The starting design is a 69-residue minibinder modelled against PqqD, the pyrroloquinoline quinone biosynthesis peptide chaperone of a Vulcanimicrobiota bacterium. It sits with one strand paired to a target strand, flanked by its first helix and its loops. All structures and binding changes here are computed, not measured.

Target sequence: MTAPSRPQLGKGVKLRHDRDGGVMLLVPEGALVLNPPAAMALGLVDGKRTLSEIVDAVVERFDVAPDRAADDIGTLLDRLAERGFILPAANEAS

Starting design: SEEKEKKLEEMAKKARKIMKKAEEKAGGKFYFLSPILVVPDEKGKVHLSPEFMKEHPEYKKLIEELLKQ

Predicted complex (target, then binder):
Amino acid sequence: MTAPSRPQLGKGVKLRHDRDGGVMLLVPEGALVLNPPAAMALGLVDGKRTLSEIVDAVVERFDVAPDRAADDIGTLLDRLAERGFILPAANEAS
Amino acid sequence: SEEKEKKLEEMAKKARKIMKKAEEKAGGKFYFLSPILVVPDEKGKVHLSPEFMKEHPEYKKLIEELLKQ
């Protein structure tokens, strides 16, 4: 897992909530359609929360083993970071 | 633009239907955390990204079936 320890959304990246409860991550290329646990995890990405804090919040809401949630959310964030949609907090980038 | 946003929302609804069926086949929501990328083309028409389908071949047949509808 190579995701930043306090991830934040990348430049030009925003979370969008539809009225029906659907969630998308708007990116320069288009939009990433998210299921509910992915949407919750990305909604907690604010440059202030650690990955562990994000995982803990998701585990509290969804009935999932903590180790499984950490692995899956970490993989999600790693893939988004590889594409520039997730960045480290500013003081962690150096 | 407003027209591009409307088309994006329409494709996002189709992607959510695909995602819901994929979750059912996988046995739950935590078996399908991968987002589905939807992109507009040069005419403003919105498509599922071919790159995501290459990375997730397990979705390919399901996506093709749902897009036929």

Binder I36 and V38 form backbone hydrogen bonds with target V33 and A31. From the binder's first helix, E5 and E9 make salt bridges with target R16, while the binder's own R16 pairs with target D18. Binder loop residues F30 and L33 rest against target P37, and binder E51 and E55 pair with target R83 and R79. Each variant is made from, and compared with, the best design so far, the incumbent.

With Y to E at position 31 and F to P at position 32 in place, predicted binding falls. In this binder loop, Y31 grazes target R68 and the F32 backbone hydrogen-bonds to target N35. The variant has no reliable pose, so neither substitution can be singled out.

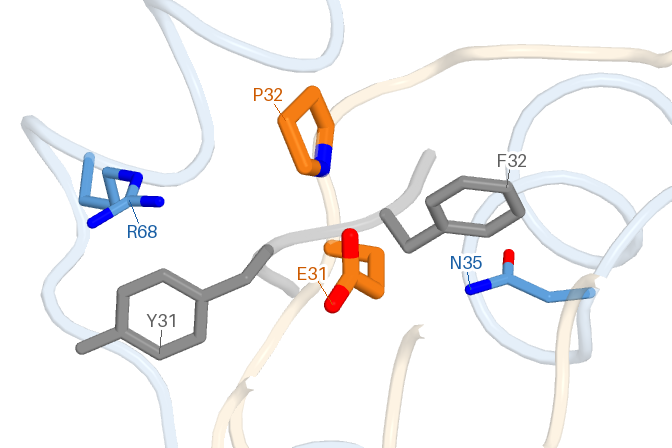
Y to E at position 31 and F to P at position 32, overlaid on the earlier pose near target N35 and R68, with old side chains gray, new ones orange and target residues blue. Dashes in these pictures mark polar contacts in a single prediction; some don't hold up in repeat predictions, and the text doesn't count them.

For R to F at position 16, M to L at position 19 and L to I at position 37, computed binding is far lower. The original residues meet target D18, V33 to N35, and L32, respectively. Phenylalanine cannot keep the salt bridge to target D18, a plausible cost, although the new arrangement is uncertain.

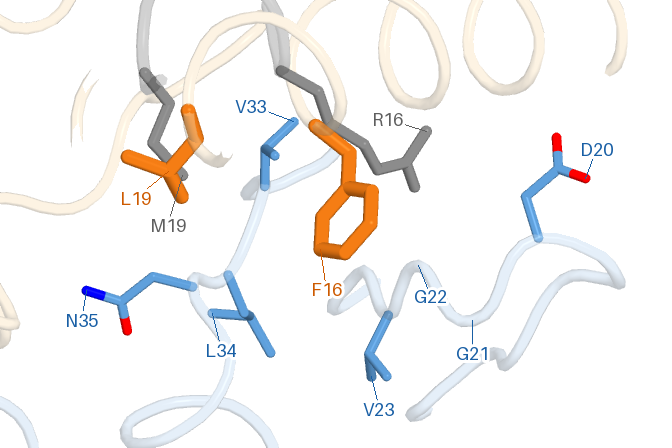
R to F at position 16 and M to L at position 19, with target G22, V33 and N35.

The binder bearing E to Q at position 5 and A to F at position 15 is predicted to stick worse than the incumbent. Glutamine trades a salt bridge to target R16 for a hydrogen bond and packing. Phenylalanine only brushes target V33, where alanine nestles, so either helix substitution could be costly.

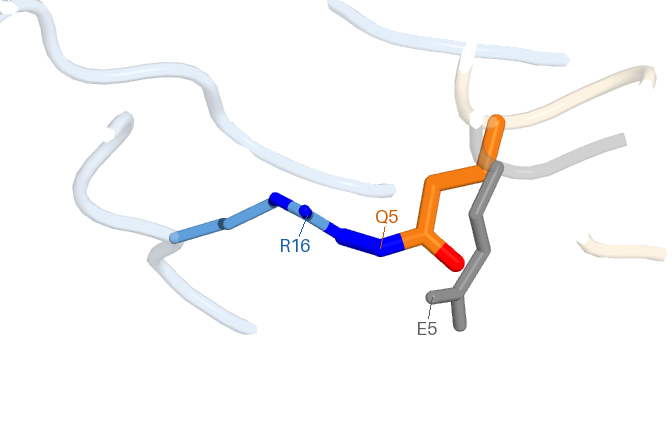
E to Q at position 5, with target R16.

The binder with L to I at position 33, P to S at position 35 and E to N at position 55 is expected to bind about as avidly as the incumbent. Isoleucine adds contact with target I73 and L76, while serine gives up target L34 and L76, and asparagine loses the bridge to target R79. Gains and losses may cancel, and the incumbent stays.

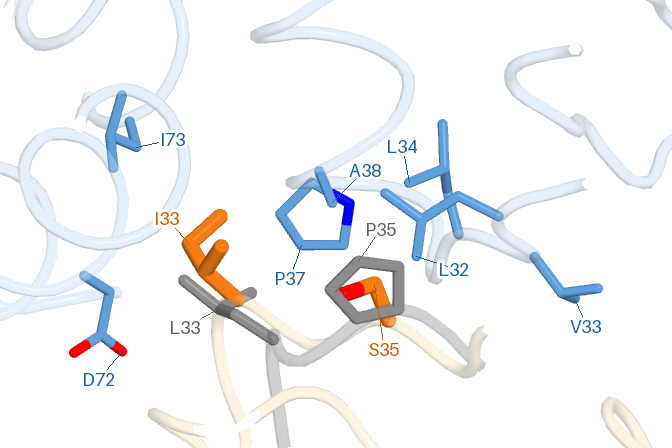
L to I at position 33 and P to S at position 35, with target L32, P37 and I73.

Our model estimates that F to E at position 30 and L to I at position 33 diminish binding. No dependable pose emerges. Binder F30 lies against target P37 and V64, nonpolar neighbours that probably suit a carboxylate poorly.

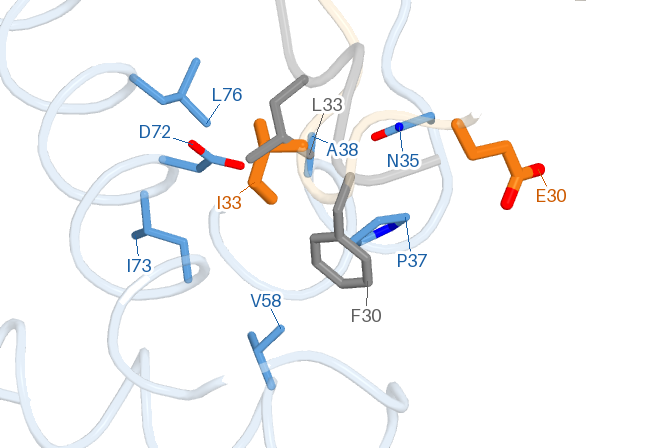
F to E at position 30 and L to I at position 33, with target P37, V58 and I73.

With F to I at position 30 and L to F at position 33 in place, predicted binding stays about level. Isoleucine retains only a glancing contact with target P37, while the new phenylalanine extends to target I73 and L76. Packing seems merely to shift along the loop, and neither substitution is kept.

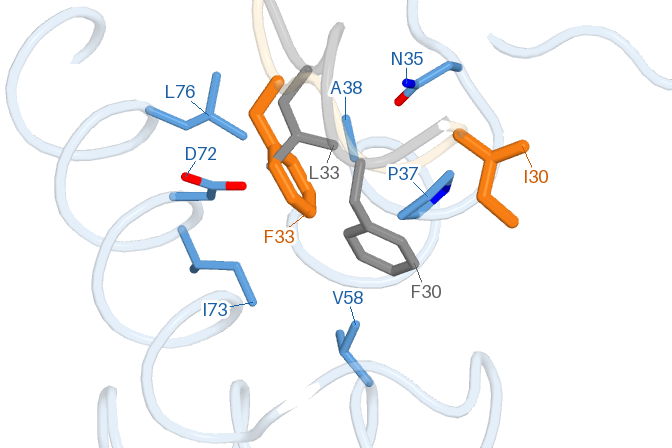
F to I at position 30 and L to F at position 33, with target P37, I73 and L76.

For L to I at position 33 and L to R at position 37, computed binding is roughly steady. Arginine preserves the strand's contact with target L32 and adds a salt bridge to target E29, but isoleucine here loses its hold on the target. The apparent trade leaves the incumbent in place.

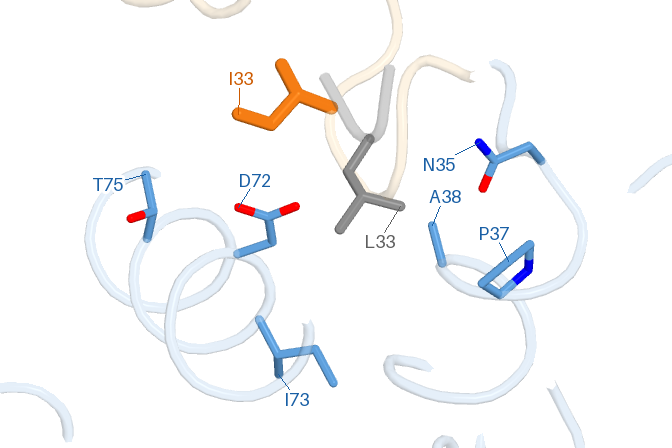
L to I at position 33, with target P37, A38 and D72.

The binder bearing R to K at position 16, L to H at position 37 and E to K at position 55 is predicted to stick worse than the incumbent. Its placement is unresolved. Binder K55 may repel target R79, the glutamate's former partner, and histidine offers target L32 a more polar surface.

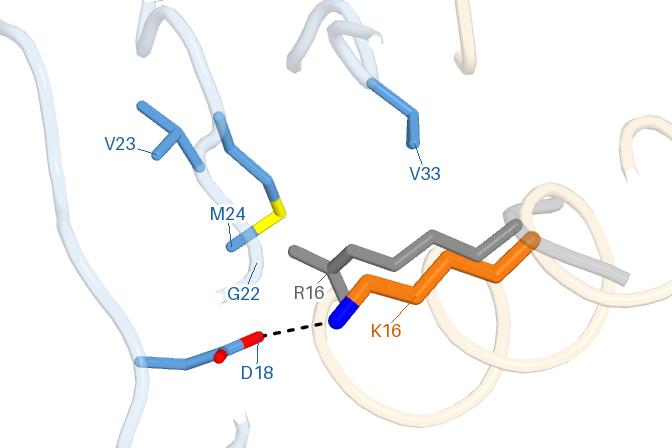
R to K at position 16, with target D18 and G22.

The binder with F to Y at position 30, I to A at position 36 and F to D at position 52 is expected to bind less avidly. It cannot be placed with confidence. Alanine favors strands less than isoleucine does, which might loosen the pairing with target V33. Binder F52 has no stable target contact to lose in this incumbent.

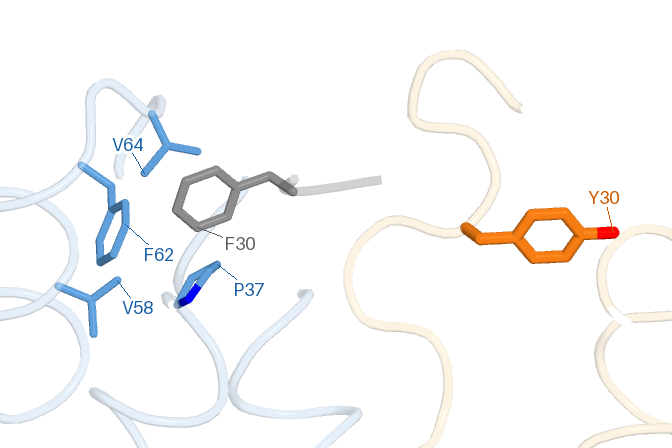
F to Y at position 30, overlaid on the earlier pose near target P37, F62 and V64.

Our model estimates that M to A at position 19, Y to W at position 31 and E to A at position 55 diminish binding. The alanines remove a side chain lying along target V33 to N35 and a charge paired with target R79, while tryptophan adds bulk near target R68. Without a trustworthy pose, the cause remains open.

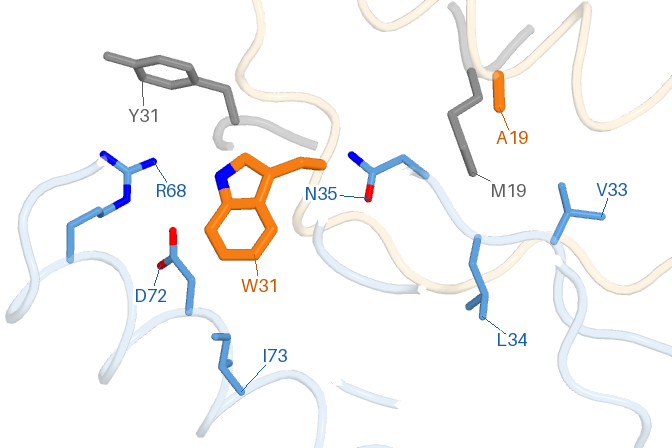
M to A at position 19 and Y to W at position 31, overlaid on the earlier pose near target V33, N35 and R68.

With L to Q at position 8, E to T at position 23 and E to Q at position 55 in place, predicted binding falls. The original residues cover target A31, hydrogen-bond to target N35 and pair with target R79, respectively. Any of these interactions may suffer, but the new contacts are uncertain.

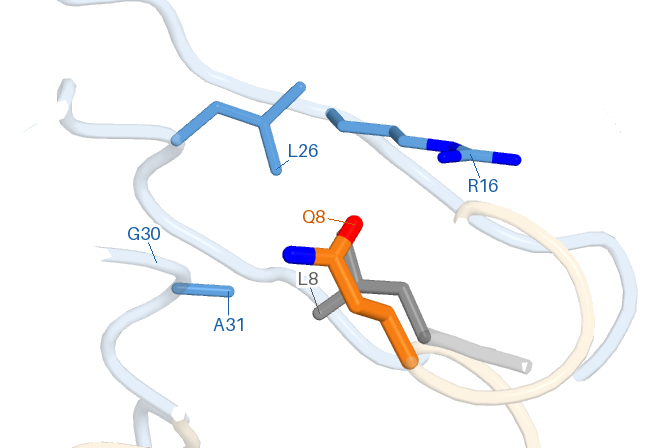
L to Q at position 8, with target L26 and A31.

For K to R at position 4, F to A at position 30 and E to N at position 55, computed binding is higher. Neither binder R4 nor N55 holds a target contact, but the loop around position 30 resettles. Alanine meets target F62 instead of P37 and V64, the binder's Y31 backbone bonds to target N35, and binder F32 covers target P37 and A38. The smaller residue may permit this fit, though its effect is not isolated. All three substitutions carry forward.

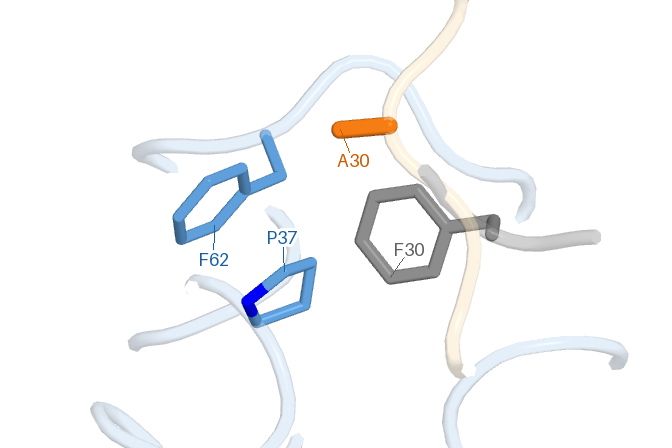
F to A at position 30, with the old binder overlaid on the new pose near target P37 and F62.

The binder bearing E to I at position 9, A to L at position 30 and I to H at position 36 is predicted to stick far worse than the new incumbent. It forfeits a salt bridge to target R16, returns bulk to the loop and alters the strand opposite target V33. No clear pose distinguishes these possible costs.

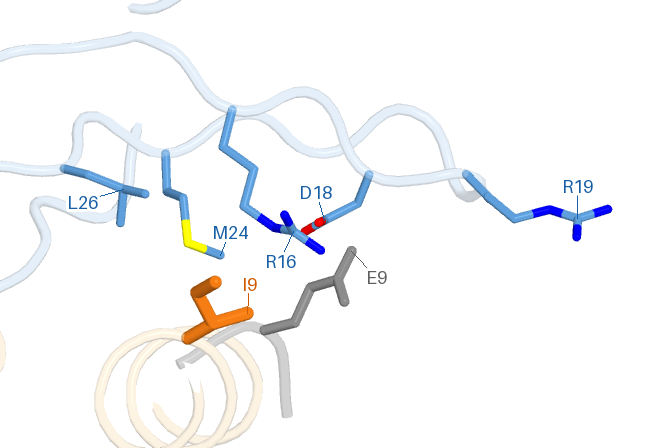
E to I at position 9, with target R16 and D18.

The binder with R to Q at position 4, R to Q at position 16, F to H at position 32 and L to I at position 33 is expected to bind far less avidly. Its pose is doubtful. Binder Q16 lacks the charge to pair with target D18, and histidine may poorly replace a phenylalanine lodged among target P37, A38, V58 and I73.

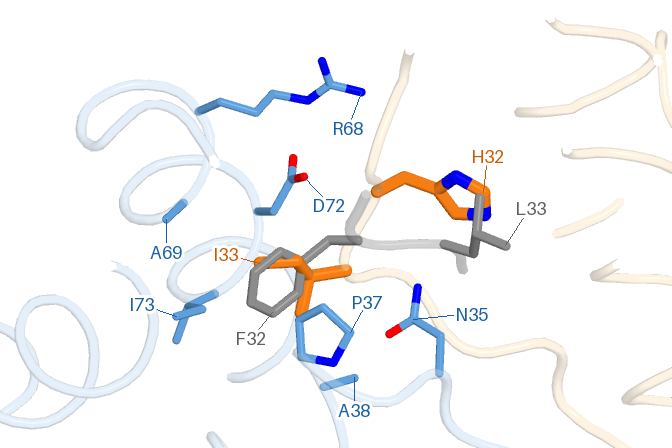
F to H at position 32 and L to I at position 33, with target N35, P37 and I73.

Our model estimates that L to P at position 33, L to F at position 37, K to S at position 54 and H to S at position 56 boost binding. Position 33 moves from target N35 onto target P37, A38, D72 and I73. Phenylalanine spreads beyond target L32 to V27 and A31, while the serines make little or no contact. A stiffer loop and broader nonpolar packing may outweigh the lost hydrogen bond from binder E23 to target N35. All four substitutions enter the incumbent.

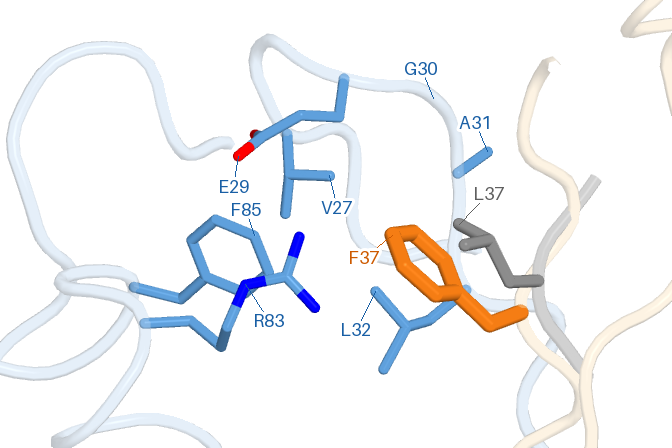
L to F at position 37, with target V27, A31 and L32.

With A to M at position 12 and E to Q at position 58 in place, predicted binding stays about level. Methionine reaches from the first helix onto target M24, A31 and V33, a patch alanine hardly meets, and glutamine loses a faint contact with target R68. The extra packing brings no evident net gain, and the incumbent stays.

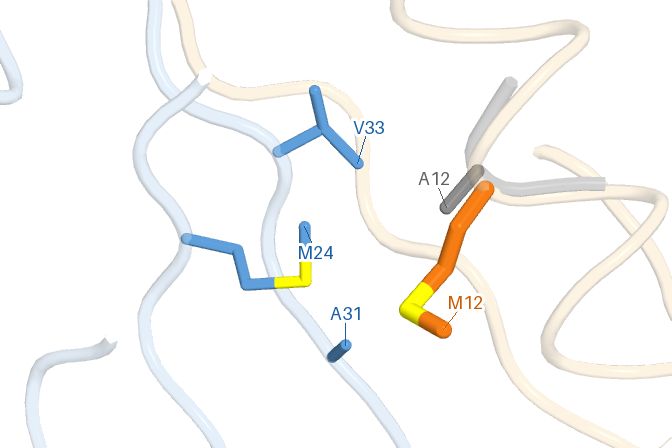
A to M at position 12, with target M24, A31 and V33.

For F to P at position 32 and P to A at position 35, computed binding is higher. Binder P32 keeps the contacts with target N35 and R68. Alanine retains target L32 but gives up L34, A38 and L76, while binder S34 gains a backbone hydrogen bond with target N35. Relocating the proline may let the strand pairing extend, and both substitutions are kept. Binder P32 also appears in the first, weaker variant, so its value may depend on its neighbours.

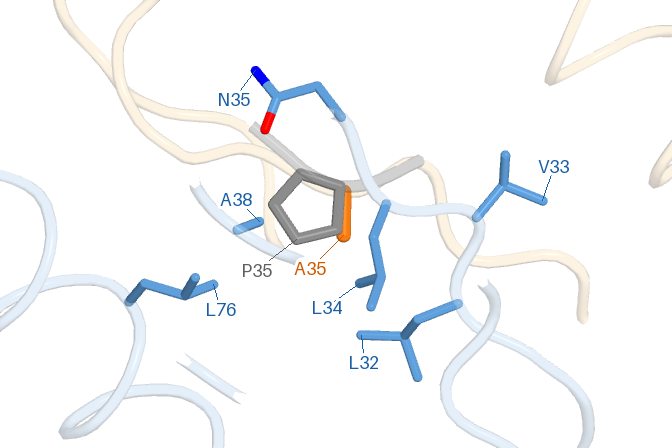
P to A at position 35, with target L32, L34 and N35.

The binder bearing A to L at position 15, P to R at position 32, I to P at position 36 and F to Y at position 52 is predicted to stick far worse. No reliable pose results. Proline lacks the amide hydrogen for pairing with target V33, and tyrosine adds a hydroxyl where binder F52 now lies among target L32, R79, L80, R83 and F85. Both are plausible liabilities.

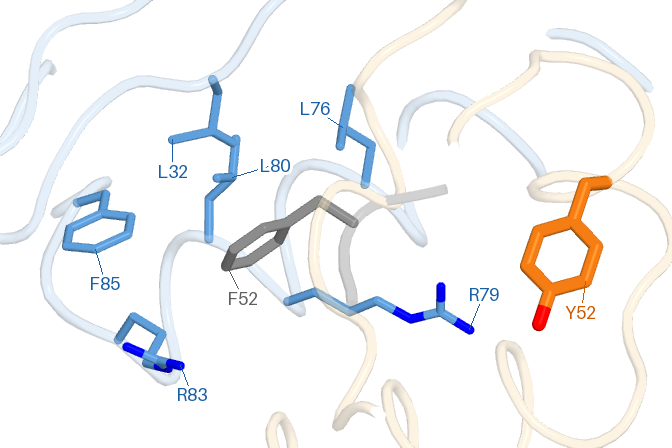
F to Y at position 52, overlaid on the earlier pose near target L32, L80 and F85.

The binder with V to Q at position 38 and F to I at position 52 is expected to bind far less avidly than the incumbent. Glutamine preserves the backbone bond to target A31, whereas isoleucine loses all of the phenylalanine's packing. The vacated patch is the likelier cause, though the salt bridge from binder E58 to target R68 also disappears.

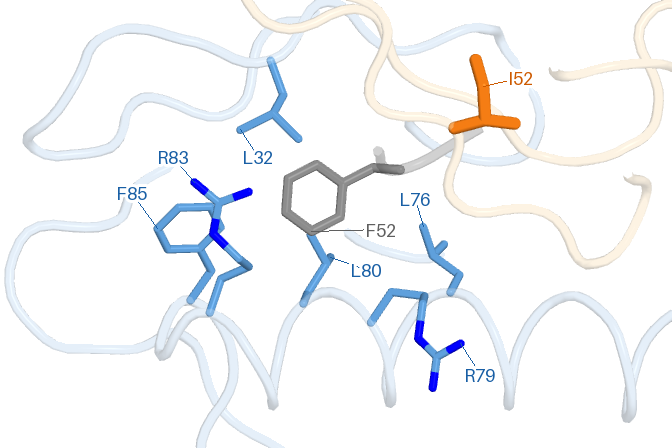
F to I at position 52, with target L32, L80 and F85.

The best design overall is therefore the variant that introduces P32 with A35, inheriting R4, A30, P33, F37, S54, N55 and S56. Its interface is confidently modelled, and its predicted binding is far better than that of the starting design.

Final design: SEEREKKLEEMAKKARKIMKKAEEKAGGKAYPPSAIFVVPDEKGKVHLSPEFMSNSPEYKKLIEELLKQ

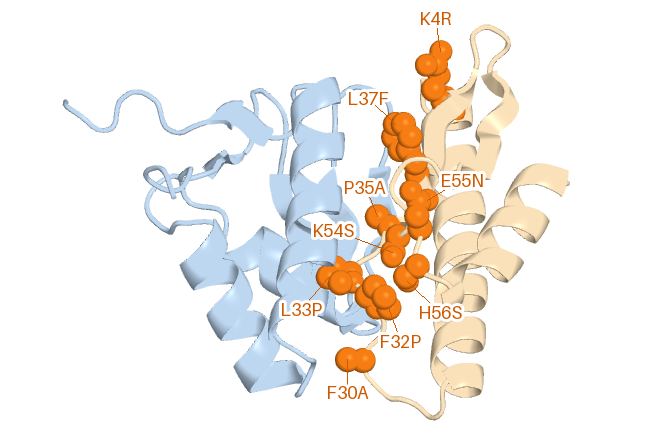
The final complex, with the target pale blue, the binder pale orange and side chains that differ from the start as orange spheres.

Against this target, the predictions favor a backbone that pairs binder S34, I36 and V38 with target N35, V33 and A31. They favor a compact approach to that strand, with alanines at binder positions 30 and 35 and prolines at 32 and 33, although these are supported only in combination. Aromatic rings at binder positions 37 and 52 cover the nonpolar patch around target L32 and F85. Complementary charges surround this core, with binder E9, R16, E51 and E58 facing target R16, D18, R83 and R68, respectively.

The predictions disfavor variants that replace binder R16, I36 or F52, or enlarge binder A15, though each such substitution comes with others. Extra side-chain contact does not reliably help. The modelled preference is for an intact strand pairing, with small or rigid residues leading into it and large nonpolar ones where the target has room for them.